# Design review: an antibody Fv against a DPANN nucleotidyl transferase domain protein

The target was a polymerase nucleotidyl transferase domain-containing protein from the DPANN group of archaea, possibly a single domain of it. The site comprised helical surfaces and an adjoining acidic loop.

Target sequence: MGWREDLDRFRGLVEKEYSPEKIILFGSRARGDEFTDSDVDLLIVSEKFENMSFRERMIKMQFLWEGDELLEALCYTPDEFEKKKRQFGIVKKGVEEGIAI

Starting Fv: VH: EVQLVESGGGLVQPGGSLRLSCEASEISLYNNYMNWVRQAPGKGLEWVSIILPFGATYYADSVKGRFTISRDNSKNTMYLQMNSLRAEDTAVYYCARMRGPRGFDFWGQGTLVTVSS VL: QSVLTQPPSVSAAPGQKVTISCSGSSSIKGLLILSWYQQLPGTAPKLLIYDNSKRPSGIPDRFSGSKSGTSATLGITGLQTGDEADYYCGTMDLASLQYVFGGGTKLTVL

Folding the sequences together gives this model.
């Protein structure tokens, strides 16, 4: 209901701060079969993640998220993303089933 | 309505310990960015600590190593364990919810901590 | 030097307009998103303005916020005696993951 507006605001903040090459919405909210309390699942690709741990990246995205839902932001550098999208797992599935936003 | 109720304040000697509690209703602590903010008598607001969804914690430099924020999701209660207390820690301690870039949209009533010999 | 600097006090008569400034130091890194808080005497603070200029539900439109660079302004028009309070600006420092308040401004209504 309000989560799309929250996502639009979040995307604007991420674009300004991290200049992402790619943001992909995946999971139930990309498929359209979400429950009200379903997580918001994102893949975010930016060179600006280079000197951050995976956990630090997620925490910084959580500070930008103002929605009531839990944000699950998987953040990669372009090099990490290229490697991960070739492996079985959540990144490959997210690229195949997700929506670029 | 969202309510945050602090307890556990009191008088303690320097070097002592106290544990503050904040019981939340109408929100789940798991999904919220919960904070402690303090205010010394006659002074301004000072942020103390945050616990994030998934459990990451951060502290003001003035309390690092002495204070520990934690939560018990089954009791919907947040805690602040305060050790090695100093006179400078004398303040009203508020529990507050942060919601992304909005800052603190819900506050408790505060609980007074007095550190004095 | 405080990260966020506010004047210690301002005053105006009922019905007048007042502004309260909040100036960030150049050491603030990342996106500056300011909130304003009102603290009436003897009470907990209350969120007044968020995301630089947005009002939460229940805050009258005579309260306004704006931001330019690292400086922000809270404006209050149609000043009432009930507006006599301390006002704080605050922001999340995304580099350190710490929240910072300004020193506060005491508003006296006549």
């Amino acid at each position: 209901m309000g989560w799309r507006e929250d996502l639009d605001r979040f995307r604007g903040l991420v674009e300004k701060e991290y200049s992402p090459e790619k943001i992909i919405l995946f999971g139930s909210r990309a498929r359209g079969d979400e429950f009200t309390d379903s997580d918001v699942d994102l893949l975010i690709v930016s060179e600006k993640f280079e000197n951050m741990s995976f956990r630090e990246r997620m925490i910084k995205m959580q500070f930008l998220w103002e929605g009531d839902e839990l944000l699950e932001a998987l953040c990669y550098t372009p090099d990490e993303f290229e490697k991960k999208k070739r492996q079985f797992g959540i990144v490959k599935k997210g690229v195949e089933e997700g929506i670029a936003i | 309505e969202v309510q945050l109720v602090e307890s556990g304040g009191g008088l303690v000697q320097p070097g002592g310990s106290l544990r503050l509690s904040c019981e939340a209703s109408e929100i789940s602590l798991y999904n919220n960015y919960m904070n402690w903010v303090r205010q010394a008598p006659g002074k301004g607001l000072e942020w103390v600590s945050i616990i994030l969804p998934f459990g990451a914690t951060y502290y003001a430099d003035s309390v690092k190593g002495r204070f520990t924020i934690s939560r018990d999701n089954s009791k919907n209660t947040m805690y602040l364990q305060m050790n090695s207390l100093r006179a400078e820690d004398t303040a009203v301690y508020y529990c507050a919810r942060m919601r992304g870039p909005r800052g603190f949209d819900f506050w408790g009533q505060g609980t007074l901590v007095t550190v004095s010999s | 030097q405080s990260v966020l600097t506010q004047p210690p006090s301002v005053s105006a008569a009922p019905g007048q307009k007042v502004t309260i400034s909040c100036s960030g130091s150049s050491s603030i890194k990342g996106l500056l998103i300011l909130s304003w808080y009102q603290q009436l005497p003897g009470t907990a603070p209350k969120l007044l303005i968020y995301d630089n200029s947005k009002r939460p539900s229940g805050i009258p439109d005579r309260f306004s916020g704006s931001k330019s660079g690292t400086s922000a302004t809270l404006g209050i028009t149609g000043l009432q005696t009930g507006d006599e309070a301390d006002y704080y600006c605050g922001t999340m420092d995304l580099a350190s993951l710490q929240y910072v308040f300004g020193g506060g401004t005491k508003l006296t209504v006549l």

Residues are numbered sequentially along each chain, not by an antibody convention. All structures and binding effects came from computation rather than measurement.

Candidate 1. Light-chain Leu31, which lay against target Leu13 and hydrogen-bonded through its backbone to target Glu17, was mutated to Lys. With this mutation, predicted affinity fell, and the starting design was kept. No reliable binding pose emerged, but a charged side chain may have been a poor partner for the target leucine.

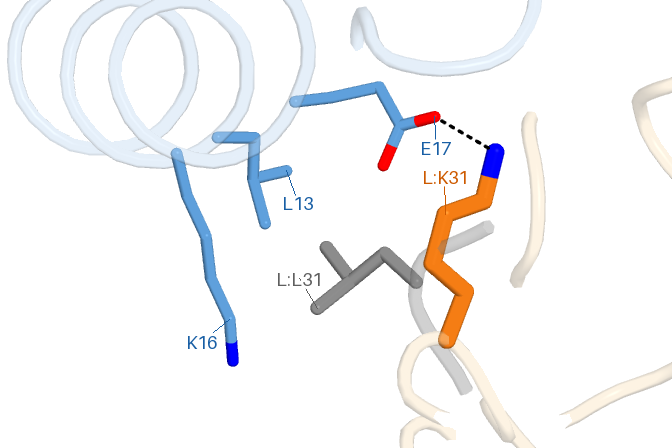
Light-chain Leu31 to Lys, with the old side chain gray, the new one orange, and target Leu13, Lys16 and Glu17 blue. Each close-up shows one of several predicted models, with close polar atoms joined by dashes; the text follows the consensus of the predictions, so the two can differ.

Candidate 2. Heavy-chain Tyr30 to Phe and Arg102 to Ile were combined with light-chain Lys54 to Tyr. The old residues had, respectively, touched target Leu70, formed a salt bridge with target Glu66, and sat near the like-charged target Arg9. The combination appeared strongly detrimental to predicted binding. The complex could not be modelled with confidence, so loss of the salt bridge was only one possible cause.

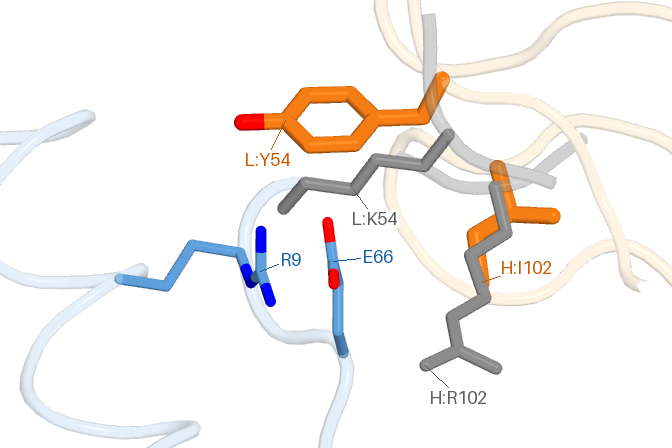
Light-chain Lys54 to Tyr and heavy-chain Arg102 to Ile, with target Arg9 and Glu66.

Candidate 3. The heavy chain received Tyr30 to Ser, Arg99 to Ser and Gly100 to Ser. Tyr30 had contacted target Leu70, Arg99 had lain against target Glu66 and paired with Asp68, and Gly100 had grazed target Phe63 and Trp65. Once the serines were introduced, the modelled interaction weakened greatly. The pose was uncertain, though removing a positive charge beside the acidic loop plausibly contributed.

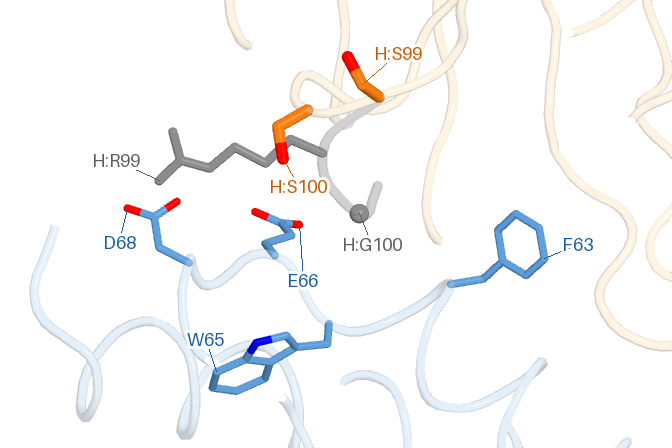
Heavy-chain Arg99 to Ser and Gly100 to Ser, with target Phe63, Trp65, Glu66 and Asp68.

Candidate 4. Light-chain Leu31, the partner of target Leu13 and Glu17, was mutated to Asn. With Asn there, computed affinity dropped, and no dependable pose was found. Since both charged and neutral polar replacements fared worse, the hydrophobic contact with target Leu13 probably mattered.

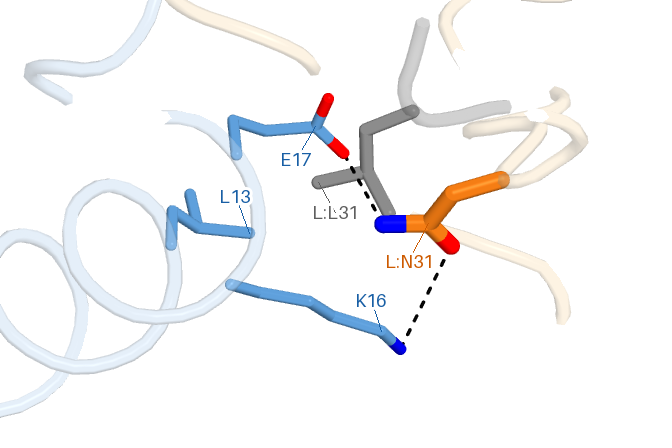
Light-chain Leu31 to Asn, with target Leu13, Lys16 and Glu17.

Candidate 5. Heavy-chain Tyr33 in CDR-H1, which rested on target Gln62 and hydrogen-bonded to its backbone, was mutated to Lys. The mutation appeared highly beneficial to predicted binding, and this became the best design so far. Lys33 bonded to the backbone of both target Gln62 and Trp65, suggesting that its ammonium group suited the carbonyl oxygens exposed where the helix ended. Elsewhere in the heavy chain, Asn31 gained a hydrogen bond to the target Asp68 backbone, the Arg102 backbone bonded to target Glu66, and Tyr58 met target Phe63 while Met98 left it.

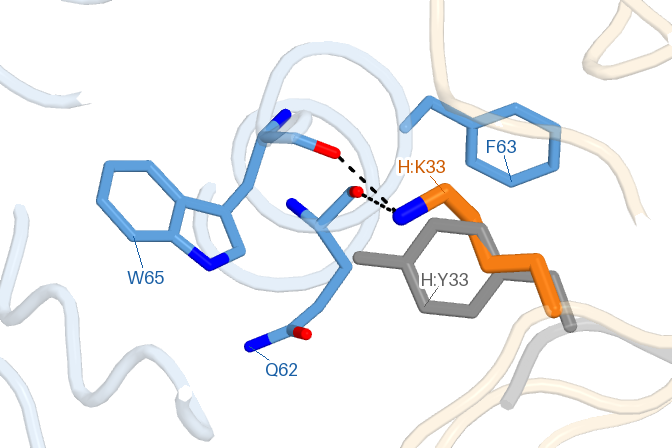
Heavy-chain Tyr33 to Lys, with target Gln62, Phe63 and Trp65.

Candidate 6. Heavy-chain Tyr30, which leaned on target Leu70, was mutated to Met. Once Met was introduced, the predicted interaction persisted essentially unaltered, and Tyr was retained. Met30 found no stable contact, and heavy-chain Asn31 lost its bond to the target Asp68 backbone, so neither that bond nor the tyrosine contact seemed essential.

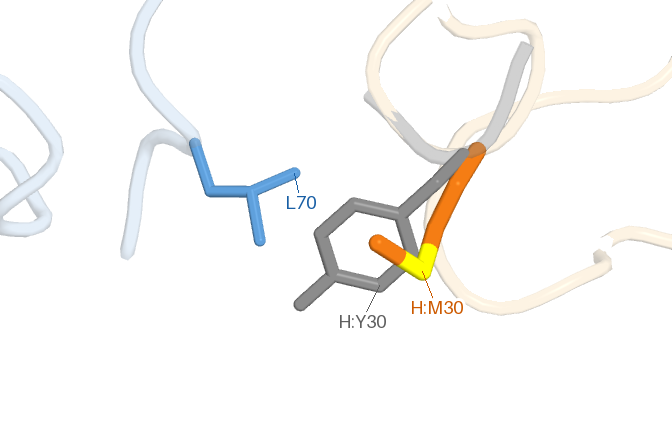
Heavy-chain Tyr30 to Met, with target Leu70.

Candidate 7. Heavy-chain Leu52 to Asn and Gly100 to Ser accompanied light-chain Ile33 to Leu. Leu52 had pressed against target Phe63, while Gly100 had only brushed target Phe63, Trp65 and Glu66, and Ile33 had skimmed target Arg9 and Leu13. With these mutations, expected affinity fell sharply. No trustworthy pose remained; a polar group beside the target's phenyl ring or crowding at the former glycine could have been responsible.

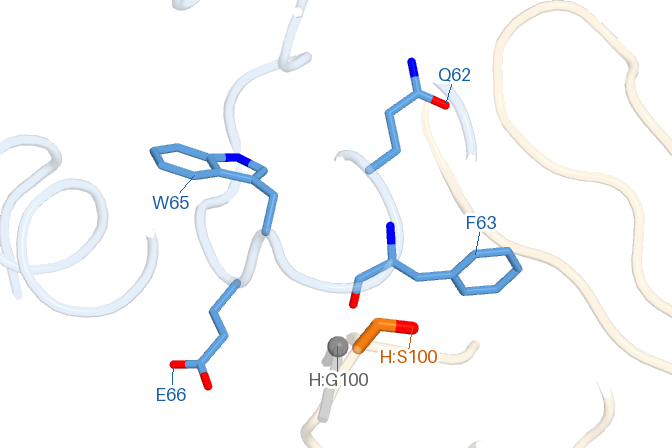
Heavy-chain Gly100 to Ser, with target Gln62, Phe63, Trp65 and Glu66.

Candidate 8. Heavy-chain Phe54 to Trp came with light-chain Gly30 to Glu and Asp51 to Glu. Phe54 had covered target Gln62 and Leu70, Gly30 had grazed target Glu17, and Asp51 had formed a salt bridge with target Arg9. The set appeared very harmful to modelled binding. Trp54 kept only the Leu70 contact, and Glu30 lay loosely by target Glu17, Tyr18 and Lys60. Glu51 lost the bridge and approached target Glu66, making charge repulsion one likely contributor.

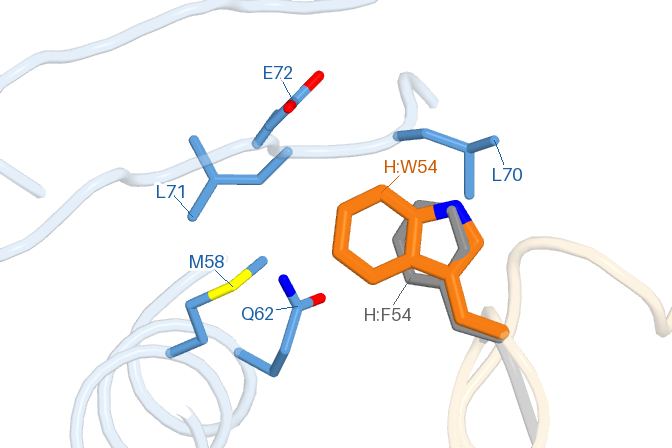
Heavy-chain Phe54 to Trp, with target Met58, Gln62, Leu70, Leu71 and Glu72.

Candidate 9. Heavy-chain Lys33, bonded to the backbone of target Gln62 and Trp65, was mutated to Ile. Once Ile was introduced, the computed interaction weakened greatly. Ile33 nestled against target Gln62 and Phe63, and several surrounding contacts rearranged. Its side chain could not donate hydrogen bonds, and hydrophobic contact was apparently no substitute.

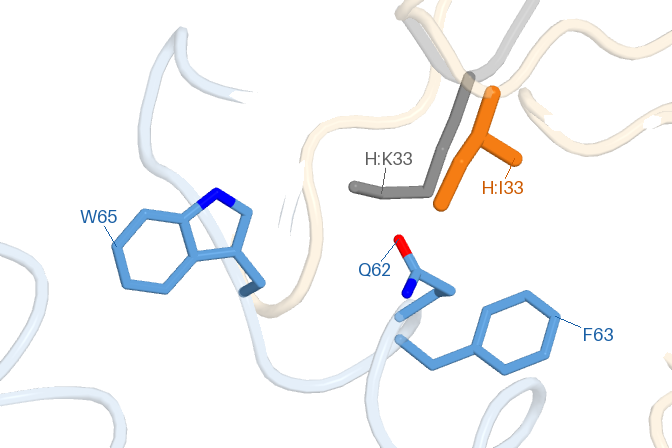
Heavy-chain Lys33 to Ile, with target Gln62, Phe63 and Trp65.

Candidate 10. Heavy-chain Ile50 in CDR-H2, which sat against target Phe63, was mutated to Ser. With this mutation, predicted affinity declined. Ser50 scarcely reached the ring, and heavy-chain Tyr58 and light-chain Leu94 also lost contact with it. The small polar side chain probably left a gap in the hydrophobic pocket around that phenylalanine.

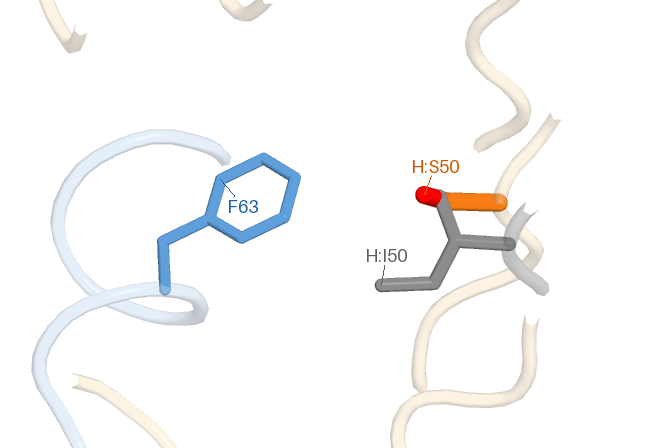
Heavy-chain Ile50 to Ser, with target Phe63.

Candidate 11. Heavy-chain Tyr58 to Trp and Gly100 to Asn were joined by light-chain Leu97 to Pro. Tyr58 and Leu97 had both contacted target Ile59 and Phe63, with Leu97 also reaching target Lys60, while Gly100 had brushed target Phe63, Trp65 and Glu66. Together the mutations appeared strongly detrimental to computed binding. Trp58 added target Glu56, Asn100 settled against target Glu66, and Pro97 lost target Ile59. The pose shifted, and heavy-chain Tyr30 and Asn31 came away from target Leu70, so the new contacts may have come at the expense of overall fit.

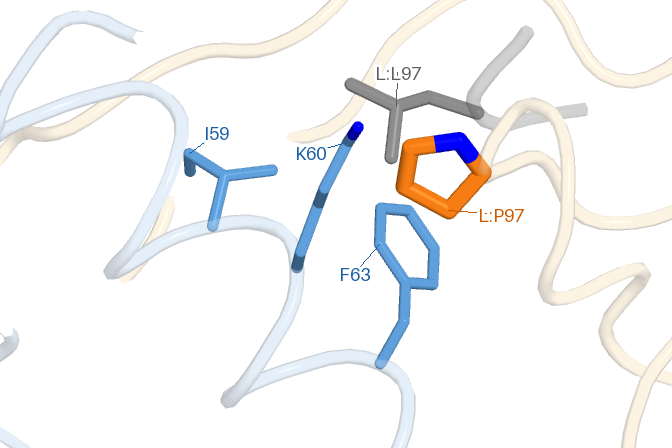
Light-chain Leu97 to Pro, with target Ile59, Lys60 and Phe63.

Candidate 12. Heavy-chain Asn31, which bonded to the target Asp68 backbone and touched target Leu70, was mutated to Asp. Once Asp was introduced, the modelled interaction weakened. Asp31 made only glancing contact with either residue. Because candidate 6 had lost the same hydrogen bond without evident cost, negative charge beside the acidic loop was the likelier explanation.

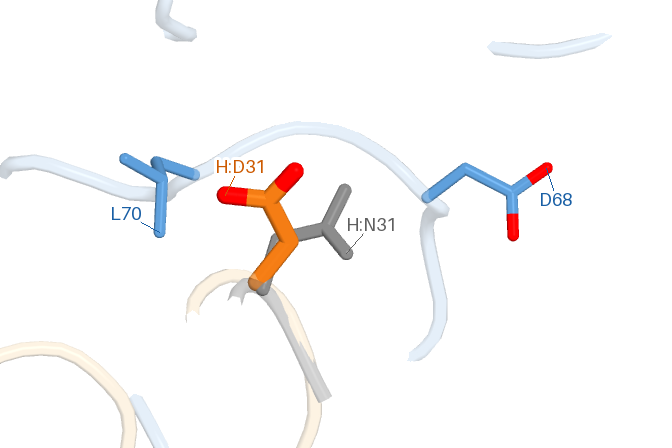
Heavy-chain Asn31 to Asp, with target Asp68 and Leu70.

Candidate 13. The heavy chain received Lys33 to Leu, Ala56 to Met and Gly100 to Leu. Lys33 had held the backbone of target Gln62 and Trp65, Ala56 had grazed target Arg55 and Ile59, and Gly100 had skimmed target Phe63, Trp65 and Glu66. With these mutations, predicted affinity fell steeply, and the pose could not be established. Losing the lysine probably contributed, as in candidate 9, although added bulk at the other positions might also have mattered.

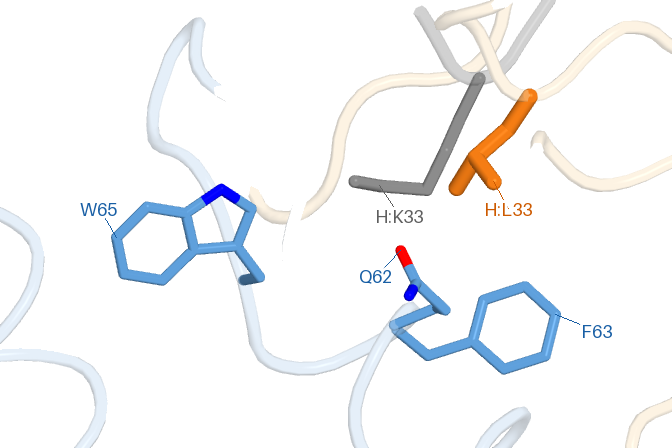
Heavy-chain Lys33 to Leu, with target Gln62, Phe63 and Trp65.

Candidate 14. Heavy-chain Arg102 to Ser was combined with light-chain Met92 to Ile and Gln98 to Arg. Arg102 had engaged target Glu66 through a salt bridge and its own backbone while lying near target Arg9; Met92 had touched target Phe63, and Gln98 had no consistent contact. The combination appeared beneficial to predicted binding and became the best design so far. Ser102 hydrogen-bonded to target Glu66 through both side chain and backbone, Ile92 stayed against target Phe63, and Arg98 just reached that ring. Relief of repulsion from target Arg9 may have helped, but no mutation could be credited individually.

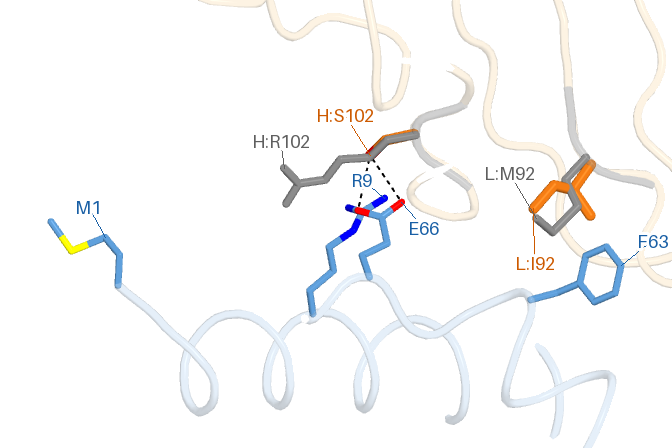
Heavy-chain Arg102 to Ser and light-chain Met92 to Ile, with target Arg9, Phe63 and Glu66.

Candidate 15. The heavy chain received Leu52 to Thr, Phe54 to Val and Pro101 to Gly. Leu52 had contacted target Ile59 and Phe63, Phe54 had covered target Gln62 and Leu70, and Pro101 had rested on target Leu64 and Glu66. Once these mutations were introduced, the expected interaction became much weaker. Thr52 kept only target Phe63, Val54 moved to target Ile59, and Gly101 made a backbone-to-backbone hydrogen bond with target Phe63. Heavy-chain Asn31 and Arg99 lost their bonds to the target loop's backbone. Reduced hydrophobic coverage and a more flexible CDR-H3 were plausible causes.

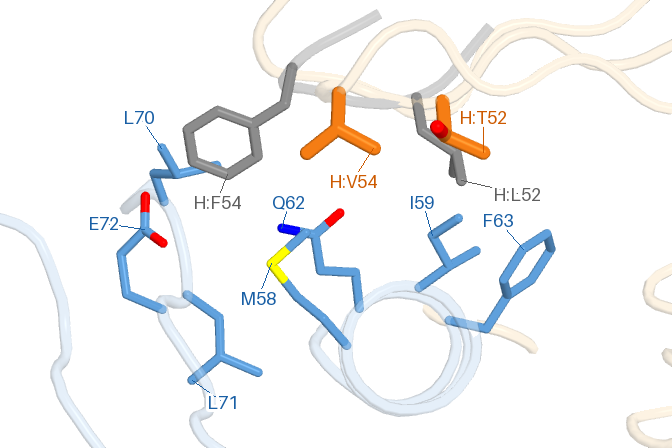
Heavy-chain Phe54 to Val and Leu52 to Thr, with target Ile59, Gln62, Phe63 and Leu70.

Candidate 16. Heavy-chain Ala56 to Gly and Ser102 to Ile accompanied light-chain Leu97 to Phe. Ala56 had brushed target Arg55 and Ile59, Ser102 had bonded to target Glu66, and Leu97 had lain across target Ile59, Lys60 and Phe63. With these mutations, computed affinity dropped greatly. Phe97 kept the same partners and Gly56 only grazed target Arg55, while Ile102 touched target Glu66 without hydrogen-bonding to it. Depriving that carboxylate of a polar partner was a possible cause, though not an isolated one.

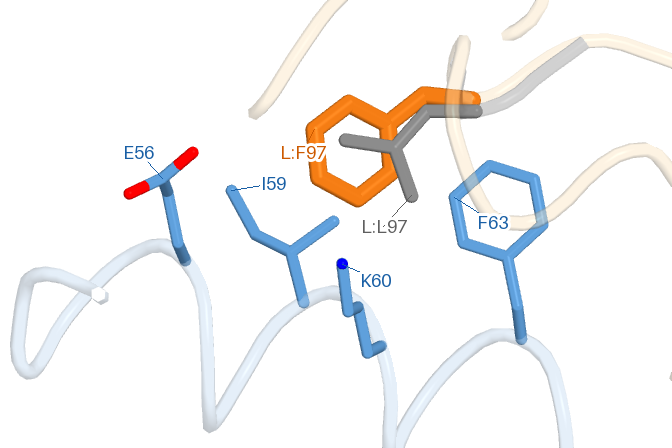
Light-chain Leu97 to Phe, with target Glu56, Ile59, Lys60 and Phe63.

The best design overall was candidate 14, predicted to bind far better than the start. It carried heavy-chain Tyr33 to Lys and Arg102 to Ser, with light-chain Met92 to Ile and Gln98 to Arg.

Final Fv: VH: EVQLVESGGGLVQPGGSLRLSCEASEISLYNNKMNWVRQAPGKGLEWVSIILPFGATYYADSVKGRFTISRDNSKNTMYLQMNSLRAEDTAVYYCARMRGPSGFDFWGQGTLVTVSS VL: QSVLTQPPSVSAAPGQKVTISCSGSSSIKGLLILSWYQQLPGTAPKLLIYDNSKRPSGIPDRFSGSKSGTSATLGITGLQTGDEADYYCGTIDLASLRYVFGGGTKLTVL

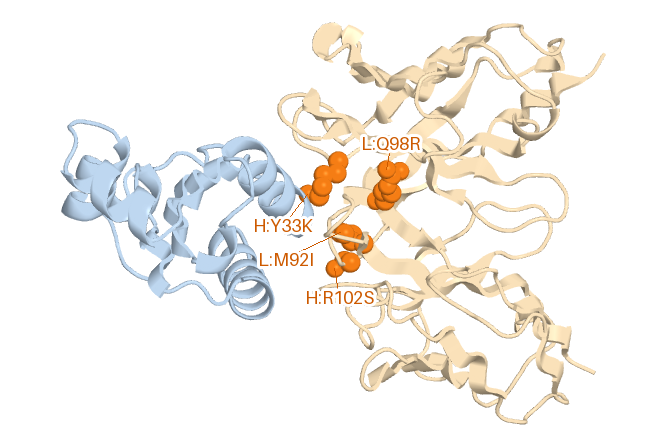
The final complex, with the target pale blue, the binder pale orange, and side chains that differ from the start as orange spheres.

The predictions most clearly favored Lys at heavy-chain position 33, donating hydrogen bonds to the backbone of target Gln62 and Trp65. They also favored a hydrophobic enclosure for target Phe63, formed by heavy-chain Ile50, Leu52 and Tyr58 and light-chain Ile92, Leu94 and Leu97. Nonpolar contacts flanked it, with heavy-chain Phe54 on target Leu70 and light-chain Leu31 on target Leu13. At target Glu66 and Asp68, the preferred partners were neutral polar or positive, namely heavy-chain Asn31, Arg99 and Ser102, while light-chain Asp51 paired with target Arg9. Heavy-chain position 30 tolerated Met.

The predictions disfavored aliphatic replacements for heavy-chain Lys33, polar replacements for heavy-chain Ile50 or light-chain Leu31, and negative charge near the acidic loop. Every candidate that replaced heavy-chain Gly100 fared far worse, but each carried other mutations, so the case for keeping that glycine remained suggestive.